# Sequential mutation of a nanobody at a charged face of an actophorin-like protein

The target was an actophorin-like protein from the coral Acropora, whose sequence may represent a single domain. Actophorin belongs to the ADF/cofilin family of actin-binding proteins. Every structure and every rise, fall or absence of change in binding described here was computed, not measured.

The site poses a problem of mixed charge. Basic residues (K20, K21, R85, R86, K88) lie among acidic ones (D22, D76, D83, D87), with H23 nearby and only a little nonpolar surface, chiefly P49 and L78. A binder side chain that suits one target residue may therefore repel its neighbour.

Target sequence: MANSGVTVSEDCIKRFNEMKKDHKHSFLIMSIKGQKQVEVDELGKQNTPEDNNEETFNTMKKKVLEQNEPKYIVFDFLYETNDGRRDKLAFINWCSDDCNVKKKMLHSSSEDAVKKAVNGVQIKVQANDRGELDYQAILERLRRSGK

The starting binder was a nanobody, numbered sequentially along its chain.

Starting binder sequence: QVQLQESGGGLVQAGGSLRLSCAASGGTDSIRAMAWFRQAPGKAREFAAGIERYYGFTDYEDSVKGRFTISRDNAKNTMYLQMNSLKPEDTAVYYCAASDDSSRYVSRSPEGYDYWGKGTQVTVSS

Here is the predicted structure of the unmutated complex.
Amino acid sequence: MANSGVTVSEDCIKRFNEMKKDHKHSFLIMSIKGQKQVEVDELGKQNTPEDNNEETFNTMKKKVLEQNEPKYIVFDFLYETNDGRRDKLAFINWCSDDCNVKKKMLHSSSEDAVKKAVNGVQIKVQANDRGELDYQAILERLRRSGK
Amino acid sequence: QVQLQESGGGLVQAGGSLRLSCAASGGTDSIRAMAWFRQAPGKAREFAAGIERYYGFTDYEDSVKGRFTISRDNAKNTMYLQMNSLKPEDTAVYYCAASDDSSRYVSRSPEGYDYWGKGTQVTVSS
């Protein structure tokens, strides 16, 4: 697999660790800037017991779709099980089929560096159209991972 | 090793109040959830209330809702149970429990907890 030479900013690593270790952000959106570095685009607010996790996801999705750029996303899924509520992190690689070929190639070749920087997500998901960026579908895959 | 120390138990008349404390020490950075379980004479150990460390998510057994309030002080690694409007049926040994499963909030099952205190007696007289 080719390595693009794009770096992952320290801020991405810091904010991911805040999600993983301290549960401080509901989501993290990252993208490549200047063809050189993956940087933080946006952070979600910390979840609260009153928040609807699917509404949070759809708010994030709307922001991502409005920008029409490839994104690396970490989302904190909150869901109910037979033994109480859980949360788990999913990595979502968003790259629309309609995106510019050069952007797609740079995004794809940089993905491994991002995955290493966000070590500890429970599942990794590819999404190439708006239908694949779907809360219930990703949550179902996460439930089945069990790990 | 995580160690849990309960305090605040005692004898109280029906309608009264008590506040239980559970202080956690040793390796406490890993604790995701803490809970109170209670065991009345001749009965199984049962969930009373639990609290999740990061979001403040709480859960209560139905018979204590509205009467018991669980809270936490993360700086002191201490959980509290404010018990109001106490009834004779609240008489039990109350156990503090803690879980280090980073993905799970509060469990109502004793099996969801990795660490346990020795318990504190609460006796509610009529």
């Amino acid at each position: 697999m080719a390595n693009s030479g794009v770096t992952v900013s320290e801020d991405c690593i810091k904010r991911f660790n805040e999600m993983k270790k301290d549960h401080k952000h509901s989501f993290l959106i990252m993208s490549i800037k200047g063809q050189k570095q993956v940087e933080v685009d946006e952070l979600g607010k910390q979840n609260t017991p009153e928040d609807n996790n699917e509404e949070t996801f759809n708010t994030m999705k709307k922001k991502v779709l409005e920008q029409n750029e490839p994104k690396y996303i970490v989302f904190d899924f909150l869901y109910e099980t037979n033994d109480g509520r859980r949360d788990k992190l999913a990595f979502i690689n968003w790259c629309s089929d309609d995106c510019n070929v050069k952007k797609k190639m740079l995004h794809s070749s940089s993905e491994d560096a991002v995955k290493k920087a966000v070590n500890g997500v429970q599942i990794k998901v590819q999404a190439n159209d708006r239908g694949e960026l779907d809360y219930q579908a990703i949550l179902e895959r996460l439930r089945r991972s069990g790990k | 090793q995580v160690q849990l120390q309960e305090s605040g138990g005692g004898l109280v008349q029906a309608g009264g109040s008590l506040r239980l404390s559970c202080a956690a020490s040793g390796g406490t950075d890993s604790i995701r959830a803490m809970a109170w379980f209670r065991q009345a004479p001749g009965k199984a150990r049962e969930f009373a209330a639990g609290i999740e460390r990061y979001y403040g998510f709480t859960d209560y057994e139905d018979s204590v809702k509205g009467r018991f309030t669980i809270s936490r002080d993360n700086a002191k690694n201490t959980m509290y149970l404010q018990m109001n409007s106490l009834k004779p049926e609240d008489t039990a040994v109350y156990y503090c429990a803690a879980s280090d499963d980073s993905s799970r909030y509060v469990s109502r099952s004793p099996e969801g907890y990795d660490y346990w205190g020795k318990g504190t007696q609460v006796t509610v007289s009529s």

In the starting model, binder R32 (CDR1) formed a salt bridge with target D87. In CDR2, Y54 lay on D22 and H23, Y55 hydrogen-bonded to H23, D76 and D87, and F57 covered P49 and R85. CDR3 ran beside target residues 83 to 88, with Y105 at its centre.

## Candidate 1: Y105→R

Y105 of CDR3 shared a backbone-to-backbone hydrogen bond with target R85, and its ring lay against R85, R86 and D87. The mutation replaced that ring with a flexible, positively charged chain. The sequence containing Y105→R was predicted to bind the target far more loosely, so the starting design was kept. The model no longer placed R105 with confidence. A likely reason is the loss of the aromatic ring, perhaps aggravated by a positive charge beside two target arginines.

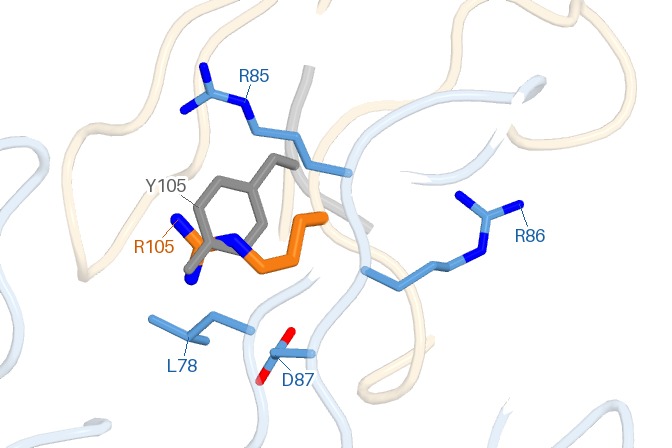
Close-up of Y105→R with target residues L78, R85, R86 and D87 (old side chain gray, new one orange, target residues blue). Only one of the repeated predictions is pictured each time, with dashes for its possible hydrogen bonds; the description keeps to bonds found in a majority of the models.

## Candidate 2: R108→P

R108, late in CDR3, made only slight contact with target D83. Proline removed its charge and stiffened the backbone. R108→P was predicted to improve binding, and it was carried forward. P108 itself touched N82, D83 and G84 only lightly. Elsewhere, Y55 now lay against D87 and D59 formed a salt bridge with R85, while Y55 left Q46, D101 lost its salt bridge with R86 and S103 lost its hydrogen bond to R86. A stiffer loop may have favoured the new arrangement, but these mixed contacts do not settle the cause.

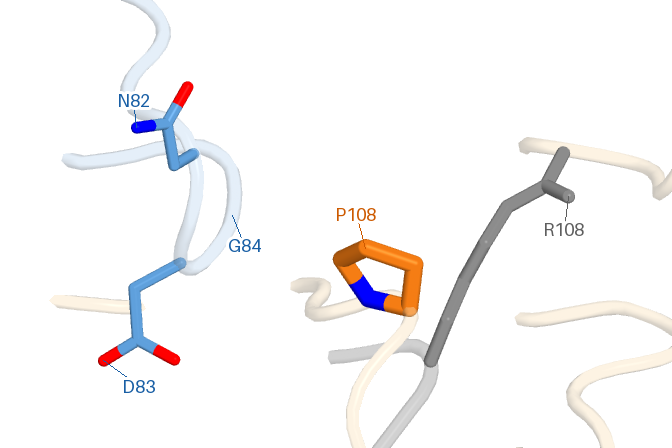
Close-up of R108→P with target residues N82, D83 and G84.

## Candidate 3: V106→I

V106 shared a backbone-to-backbone hydrogen bond with target R85. Isoleucine kept the branched, nonpolar character of valine and added one carbon. Against the target, the V106→I variant was predicted to perform better than the best design so far, and it became the new reference. The backbone hydrogen bond remained, and I106 now also packed against R85. The modest gain in nonpolar bulk probably accounts for the added contact.

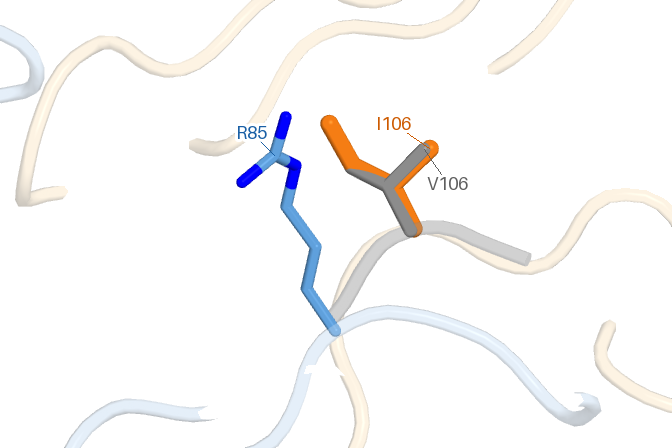
Close-up of V106→I with target residue R85.

## Candidate 4: Y105→E

This mutation returned to Y105, which still held R85 through the backbone and lay against R85, R86 and D87. Glutamate offered a negative charge to the two arginines. Relative to the best design so far, predicted binding deteriorated severely, and the mutation was dropped. E105 had no reliably modelled position. Since both a basic and an acidic replacement failed here, the missing ring is a more economical explanation than the sign of the charge.

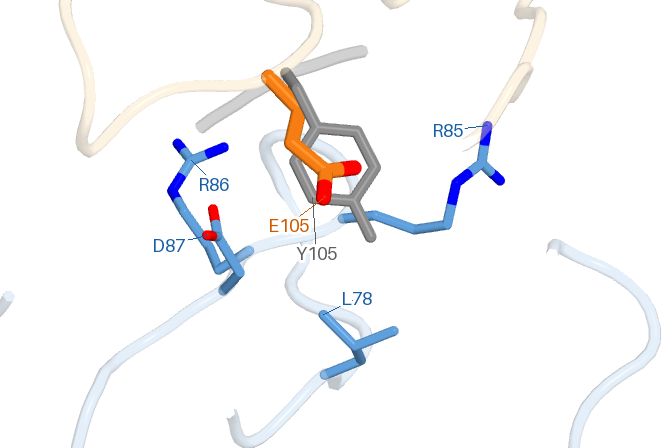
Close-up of Y105→E with target residues L78, R85, R86 and D87.

## Candidate 5: R32→K and I106→L

Two mutations were made together. R32 of CDR1 packed against target H23 and formed a salt bridge with D87; I106 held R85 through a backbone hydrogen bond and side-chain packing. Both replacements were conservative, one keeping the positive charge and the other the nonpolar character. The pair was annotated as probably a much worse binder, and neither mutation was kept. Neither new residue was placed with confidence. The loss cannot be assigned to one of them, and the contacts offer no further explanation.

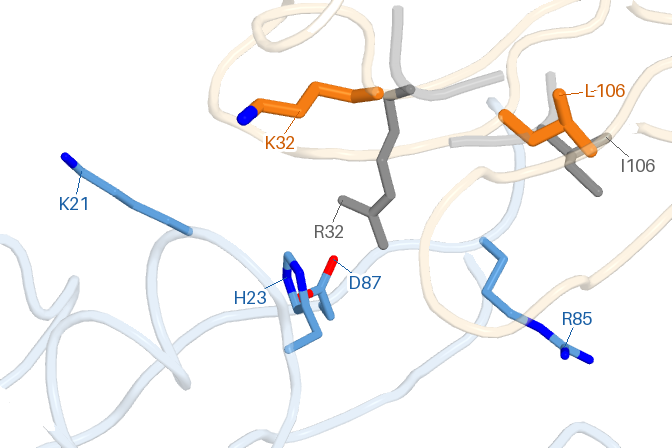
Close-up of I106→L and R32→K with target residues K21, H23, R85 and D87.

## Candidate 6: Y55→I

Y55 of CDR2 hydrogen-bonded to target H23, D76 and D87 and packed on H23, N47, L78 and D87. Isoleucine retained nonpolar bulk but had neither ring nor hydroxyl. The sequence containing Y55→I was predicted to bind the target much more loosely, and it was not adopted. I55 settled against N47, T48, P49 and L78, without the former contacts to H23, D76 and D87. The lost hydrogen bonds probably mattered, because an isoleucine side chain cannot form any.

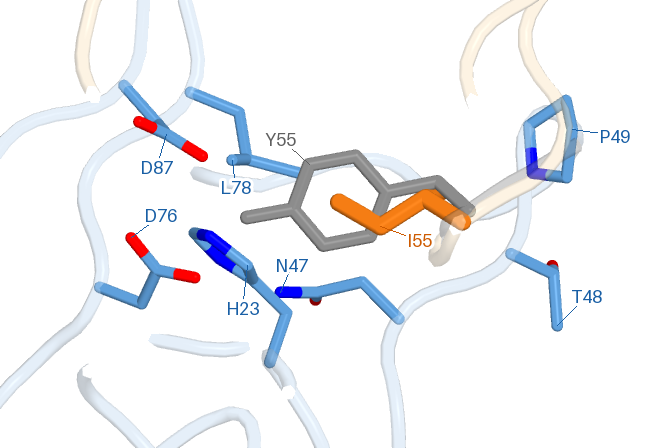
Close-up of Y55→I with target residues H23, N47, T48, P49, D76, L78 and D87.

## Candidate 7: S109→K

S109, near the end of CDR3, had no steady contact with the target. Lysine brought a long, positively charged chain into the neighbourhood of D83. S109→K was predicted to leave binding about where it was, and the best design so far stood. K109 did form a salt bridge with D83. Perhaps the attraction was offset by the cost of ordering an exposed, flexible chain.

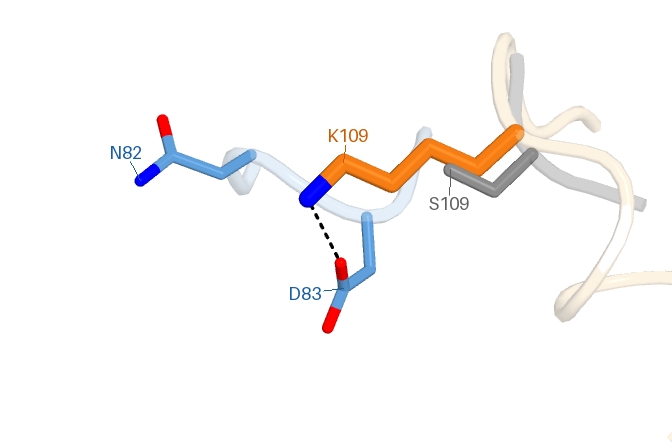
Close-up of S109→K with target residues N82 and D83.

## Candidate 8: F57→L

F57 of CDR2 packed on target P49, L78 and R85, bridging the small nonpolar patch and an arginine. Leucine was also nonpolar, but smaller and not aromatic. Against the target, the F57→L variant was predicted to perform far worse than the best design so far, and it was set aside. L57 could not be positioned with confidence. The likely reason is that leucine lacks the broad, flat face of phenylalanine.

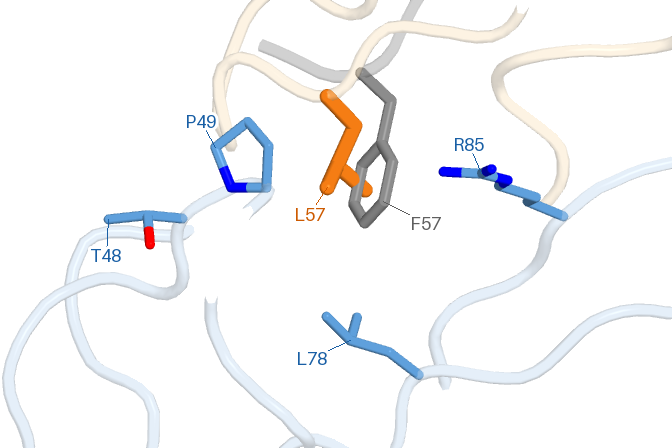
Close-up of F57→L with target residues T48, P49, L78 and R85.

## Candidate 9: Y54→W and D59→Y

Y54 packed on target D22 and H23, while D59, also in CDR2, formed a salt bridge with R85. Tryptophan enlarged the first ring system; tyrosine removed the negative charge at the second position. Relative to the best design so far, predicted binding fell sharply, and both mutations were abandoned. Neither residue had a dependable modelled position. Losing the charge partner of R85 could have contributed, but the pair does not separate that effect from the bulk of W54.

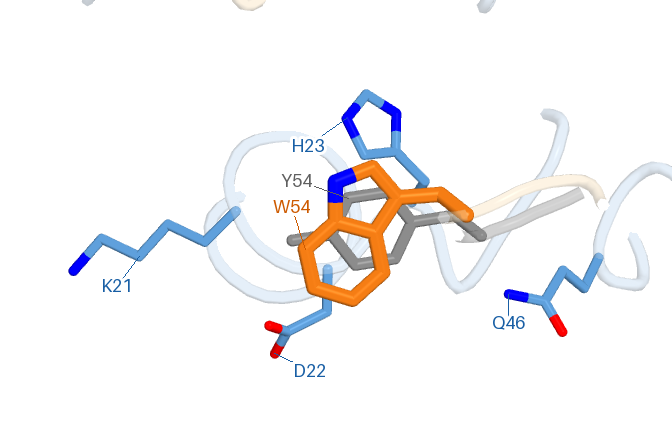
Close-up of Y54→W with target residues K21, D22, H23 and Q46.

## Candidate 10: Y54→I

Here Y54 was changed alone, its ring against D22 and H23 giving way to a branched aliphatic chain. The variant was annotated as probably a far worse binder, and Y54 was retained. I54 still packed on D22 and H23. R53 gained a salt bridge with D22, the backbone of S102 a hydrogen bond to H23, and S103 packing on K88, yet Y55 lost its contacts with H23 and its hydrogen bond to D76. The aromatic ring at 54 may help to keep Y55 in place.

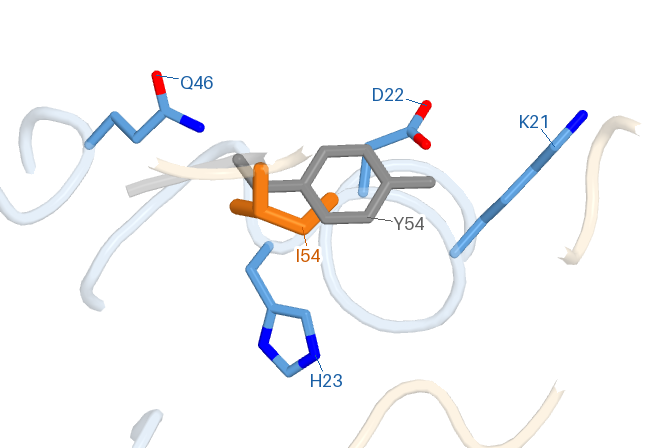
Close-up of Y54→I with target residues K21, D22, H23 and Q46.

## Candidate 11: F57→M and D59→E

F57 packed on P49, L78 and R85, and D59 paired with R85. Methionine was a flexible nonpolar substitute, and glutamate kept the negative charge on a longer chain. The sequence containing F57→M and D59→E was predicted to bind the target far more loosely, and it was rejected. E59 preserved the salt bridge with R85, whereas M57 touched only P49. The reduced packing at 57 is the more visible deficit, although the two mutations were not separated.

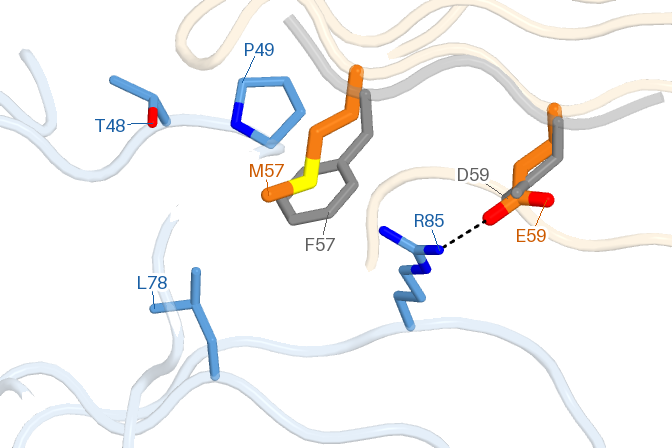
Close-up of F57→M and D59→E with target residues T48, P49, L78 and R85.

## Candidate 12: Y54→F

Y54 packed on D22 and H23. Phenylalanine kept the ring and removed only the hydroxyl. Y54→F was predicted to leave binding essentially unaltered, so the best design so far remained in place. F54 packed on the same two target residues. The hydroxyl therefore appears dispensable, in keeping with its lack of a hydrogen bond in the design being mutated.

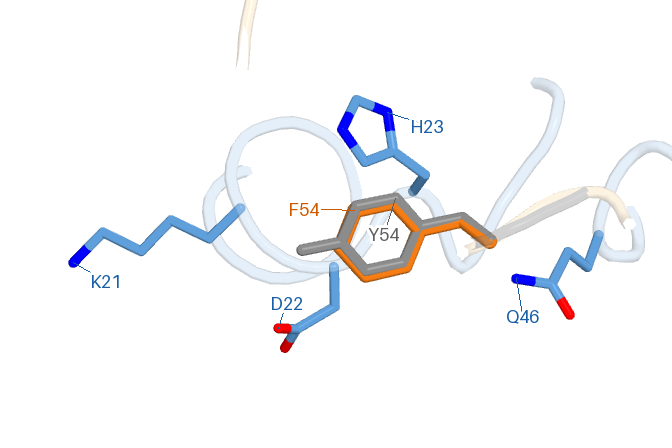
Close-up of Y54→F with target residues K21, D22, H23 and Q46.

## Candidate 13: Y54→N and F57→L

This candidate changed Y54, which rested on D22 and H23, together with F57, which covered P49, L78 and R85. Both aromatic rings were lost, one to a small polar side chain and one to leucine. Against the target, the double variant was predicted to perform far worse than the best design so far, and it was discarded. Neither new residue was placed with confidence. F57→L alone had already brought a large predicted loss, so the contribution of N54 remains unknown.

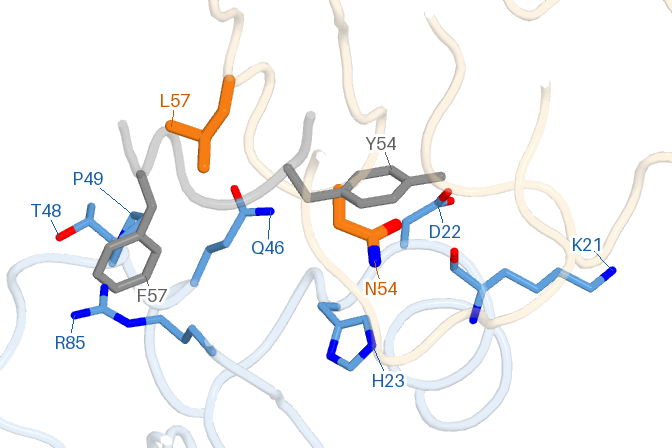
Close-up of Y54→N and F57→L with target residues K21, D22, H23, Q46, T48, P49 and R85.

## Candidate 14: Y105→Q

Y105 was tested again, this time with an uncharged polar replacement for the ring that lay on R85, R86 and D87. Relative to the best design so far, predicted binding deteriorated greatly, and Y105 stayed. Q105 kept the backbone hydrogen bond and packing with R85 but lost R86 and D87. The D59 salt bridge with R85 and the R104 packing on D83 also disappeared, while F57 gained contact with T48. Basic, acidic and neutral replacements had now all failed, which again points to the aromatic ring.

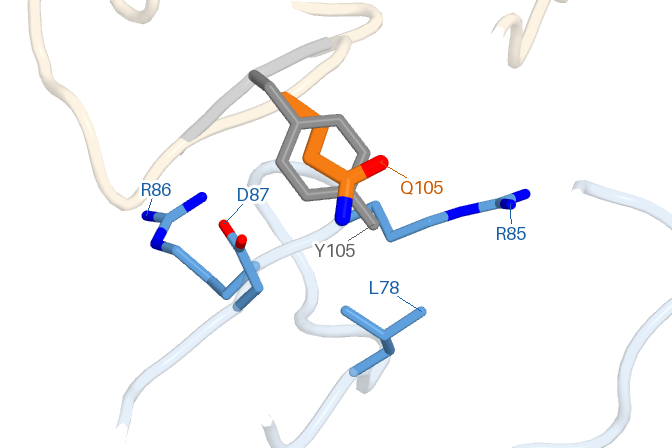
Close-up of Y105→Q with target residues L78, R85, R86 and D87.

## Candidate 15: Y55→W

Y55 combined hydrogen bonds to H23, D76 and D87 with packing on H23, N47, L78 and D87. Tryptophan was aromatic but larger, and it lacked the tyrosine hydroxyl. The variant was annotated as probably a much worse binder, and it was not carried forward. W55 had no trustworthy modelled position. Isoleucine and tryptophan both lack the hydroxyl, so its loss is a plausible common cause, with excess size a further possibility for tryptophan.

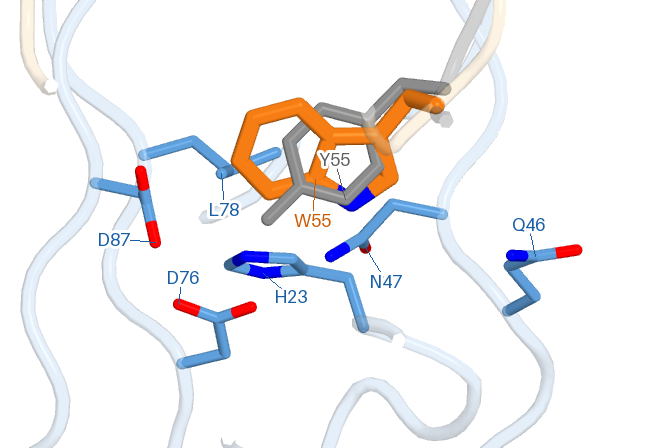
Close-up of Y55→W with target residues H23, Q46, N47, D76, L78 and D87.

## Candidate 16: F57→M and S103→L

F57 packed on P49, L78 and R85, and S103 of CDR3 shared a backbone-to-backbone hydrogen bond with D87. Methionine and leucine replaced them together. The sequence containing both mutations was predicted to bind the target far more loosely, and neither was kept. The model gave no reliable placement for M57 or L103. Loss of the ring at 57 may have contributed, but the effect of S103→L cannot be isolated.

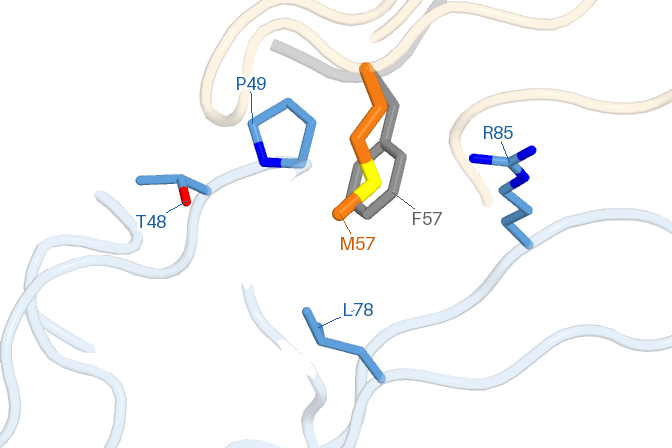
Close-up of F57→M with target residues T48, P49, L78 and R85.

## Candidate 17: R104→I and S109→K

R104 packed on target D83 and R86, its positive charge close to that of R86. S109 had no steady contact. Isoleucine removed the charge at 104, and lysine added one at 109. The pair was predicted to improve binding, and both mutations were carried forward. I104 still packed on D83 and R86, and K109 packed on D83 and formed a salt bridge with it. F57 gained contact with T48, D101 a hydrogen bond to H23, and S103 one to R86, while Y55 lost its hydrogen bond to H23. As S109→K alone had been neutral, relief of repulsion at R86 is a likely contributor, though R104→I was never tested alone.

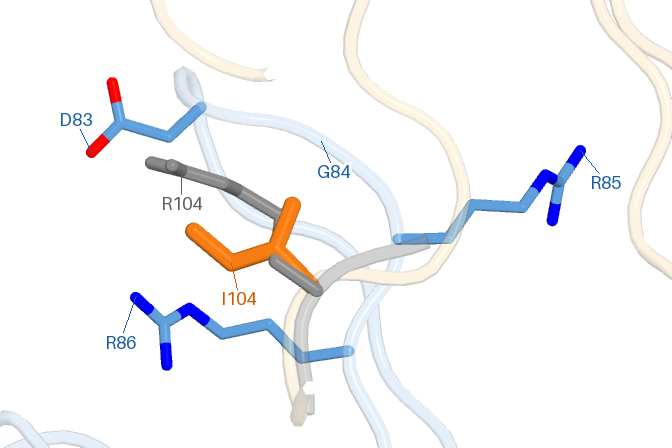
Close-up of R104→I with target residues D83, G84, R85 and R86.

## Candidate 18: I104→D

I104 packed on D83 and R86. Aspartate offered R86 an opposite charge but placed a like charge near D83. Against the target, the I104→D variant was predicted to perform worse than the best design so far, and I104 was retained. D104 did form a salt bridge with R86 but no longer packed on D83. Contacts from F57 to T48 and from S103 to R86 were lost, as was K109 packing on D83. Repulsion from D83 probably outweighed the new salt bridge.

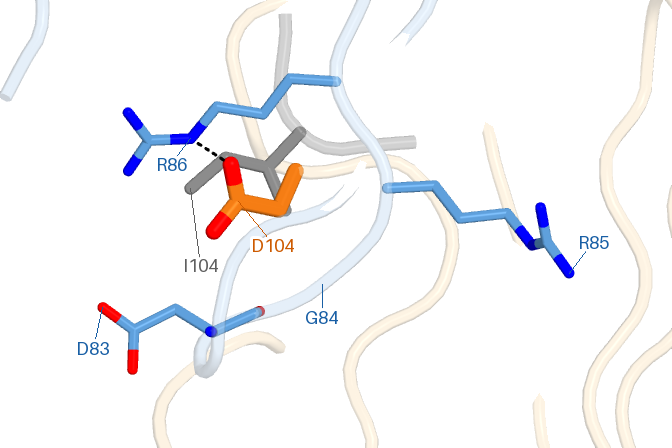
Close-up of I104→D with target residues D83, G84, R85 and R86.

## Final design and what the target wants

The best design overall was candidate 17, which carried R104→I, V106→I, R108→P and S109→K. It was predicted to bind far better than the starting nanobody, and its interface was modelled with confidence.

Final binder sequence: QVQLQESGGGLVQAGGSLRLSCAASGGTDSIRAMAWFRQAPGKAREFAAGIERYYGFTDYEDSVKGRFTISRDNAKNTMYLQMNSLKPEDTAVYYCAASDDSSIYISPKPEGYDYWGKGTQVTVSS

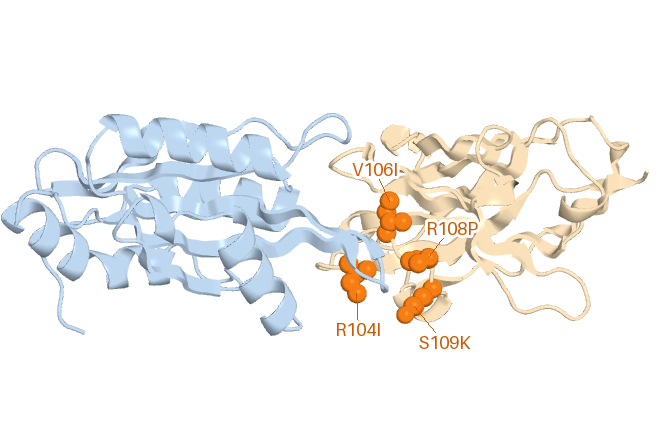
The whole final complex, with the target pale blue, the binder pale orange, and the side chains that differ from the start shown as orange spheres.

The predictions favor an aromatic framework across this charged face. Position 105 needed a tyrosine-like ring over R85, R86 and D87: arginine, glutamate and glutamine all failed, though no other aromatic residue was tried. Position 55 favored tyrosine itself, which joins packing to hydrogen bonds with D76 and D87. Position 54 needed a ring on D22 and H23, with or without the hydroxyl; tryptophan remains unresolved because it was tested only alongside D59→Y. At 57, phenylalanine suited P49, L78 and R85, and leucine alone was a poor substitute. Methionine appeared only in failed pairs.

Around the ring contacts, charge had to match locally. An acid at 59 can pair with R85, and R32 can pair with D87, but neither position was tested alone. Between D83 and R86, position 104 favored isoleucine over aspartate, and probably over arginine. Isoleucine at 106 improved on valine, while leucine there remains uncertain because it was paired with R32→K. Proline at 108 was favorable for reasons the contacts leave open, and lysine at 109 was tolerated, its salt bridge with D83 bringing no clear gain alone.

The predictions therefore advise against trading the central rings for flexible or aliphatic chains, and against placing a charge at 104, where target residues of opposite sign sit side by side. A new salt bridge was not sufficient evidence of a better binder.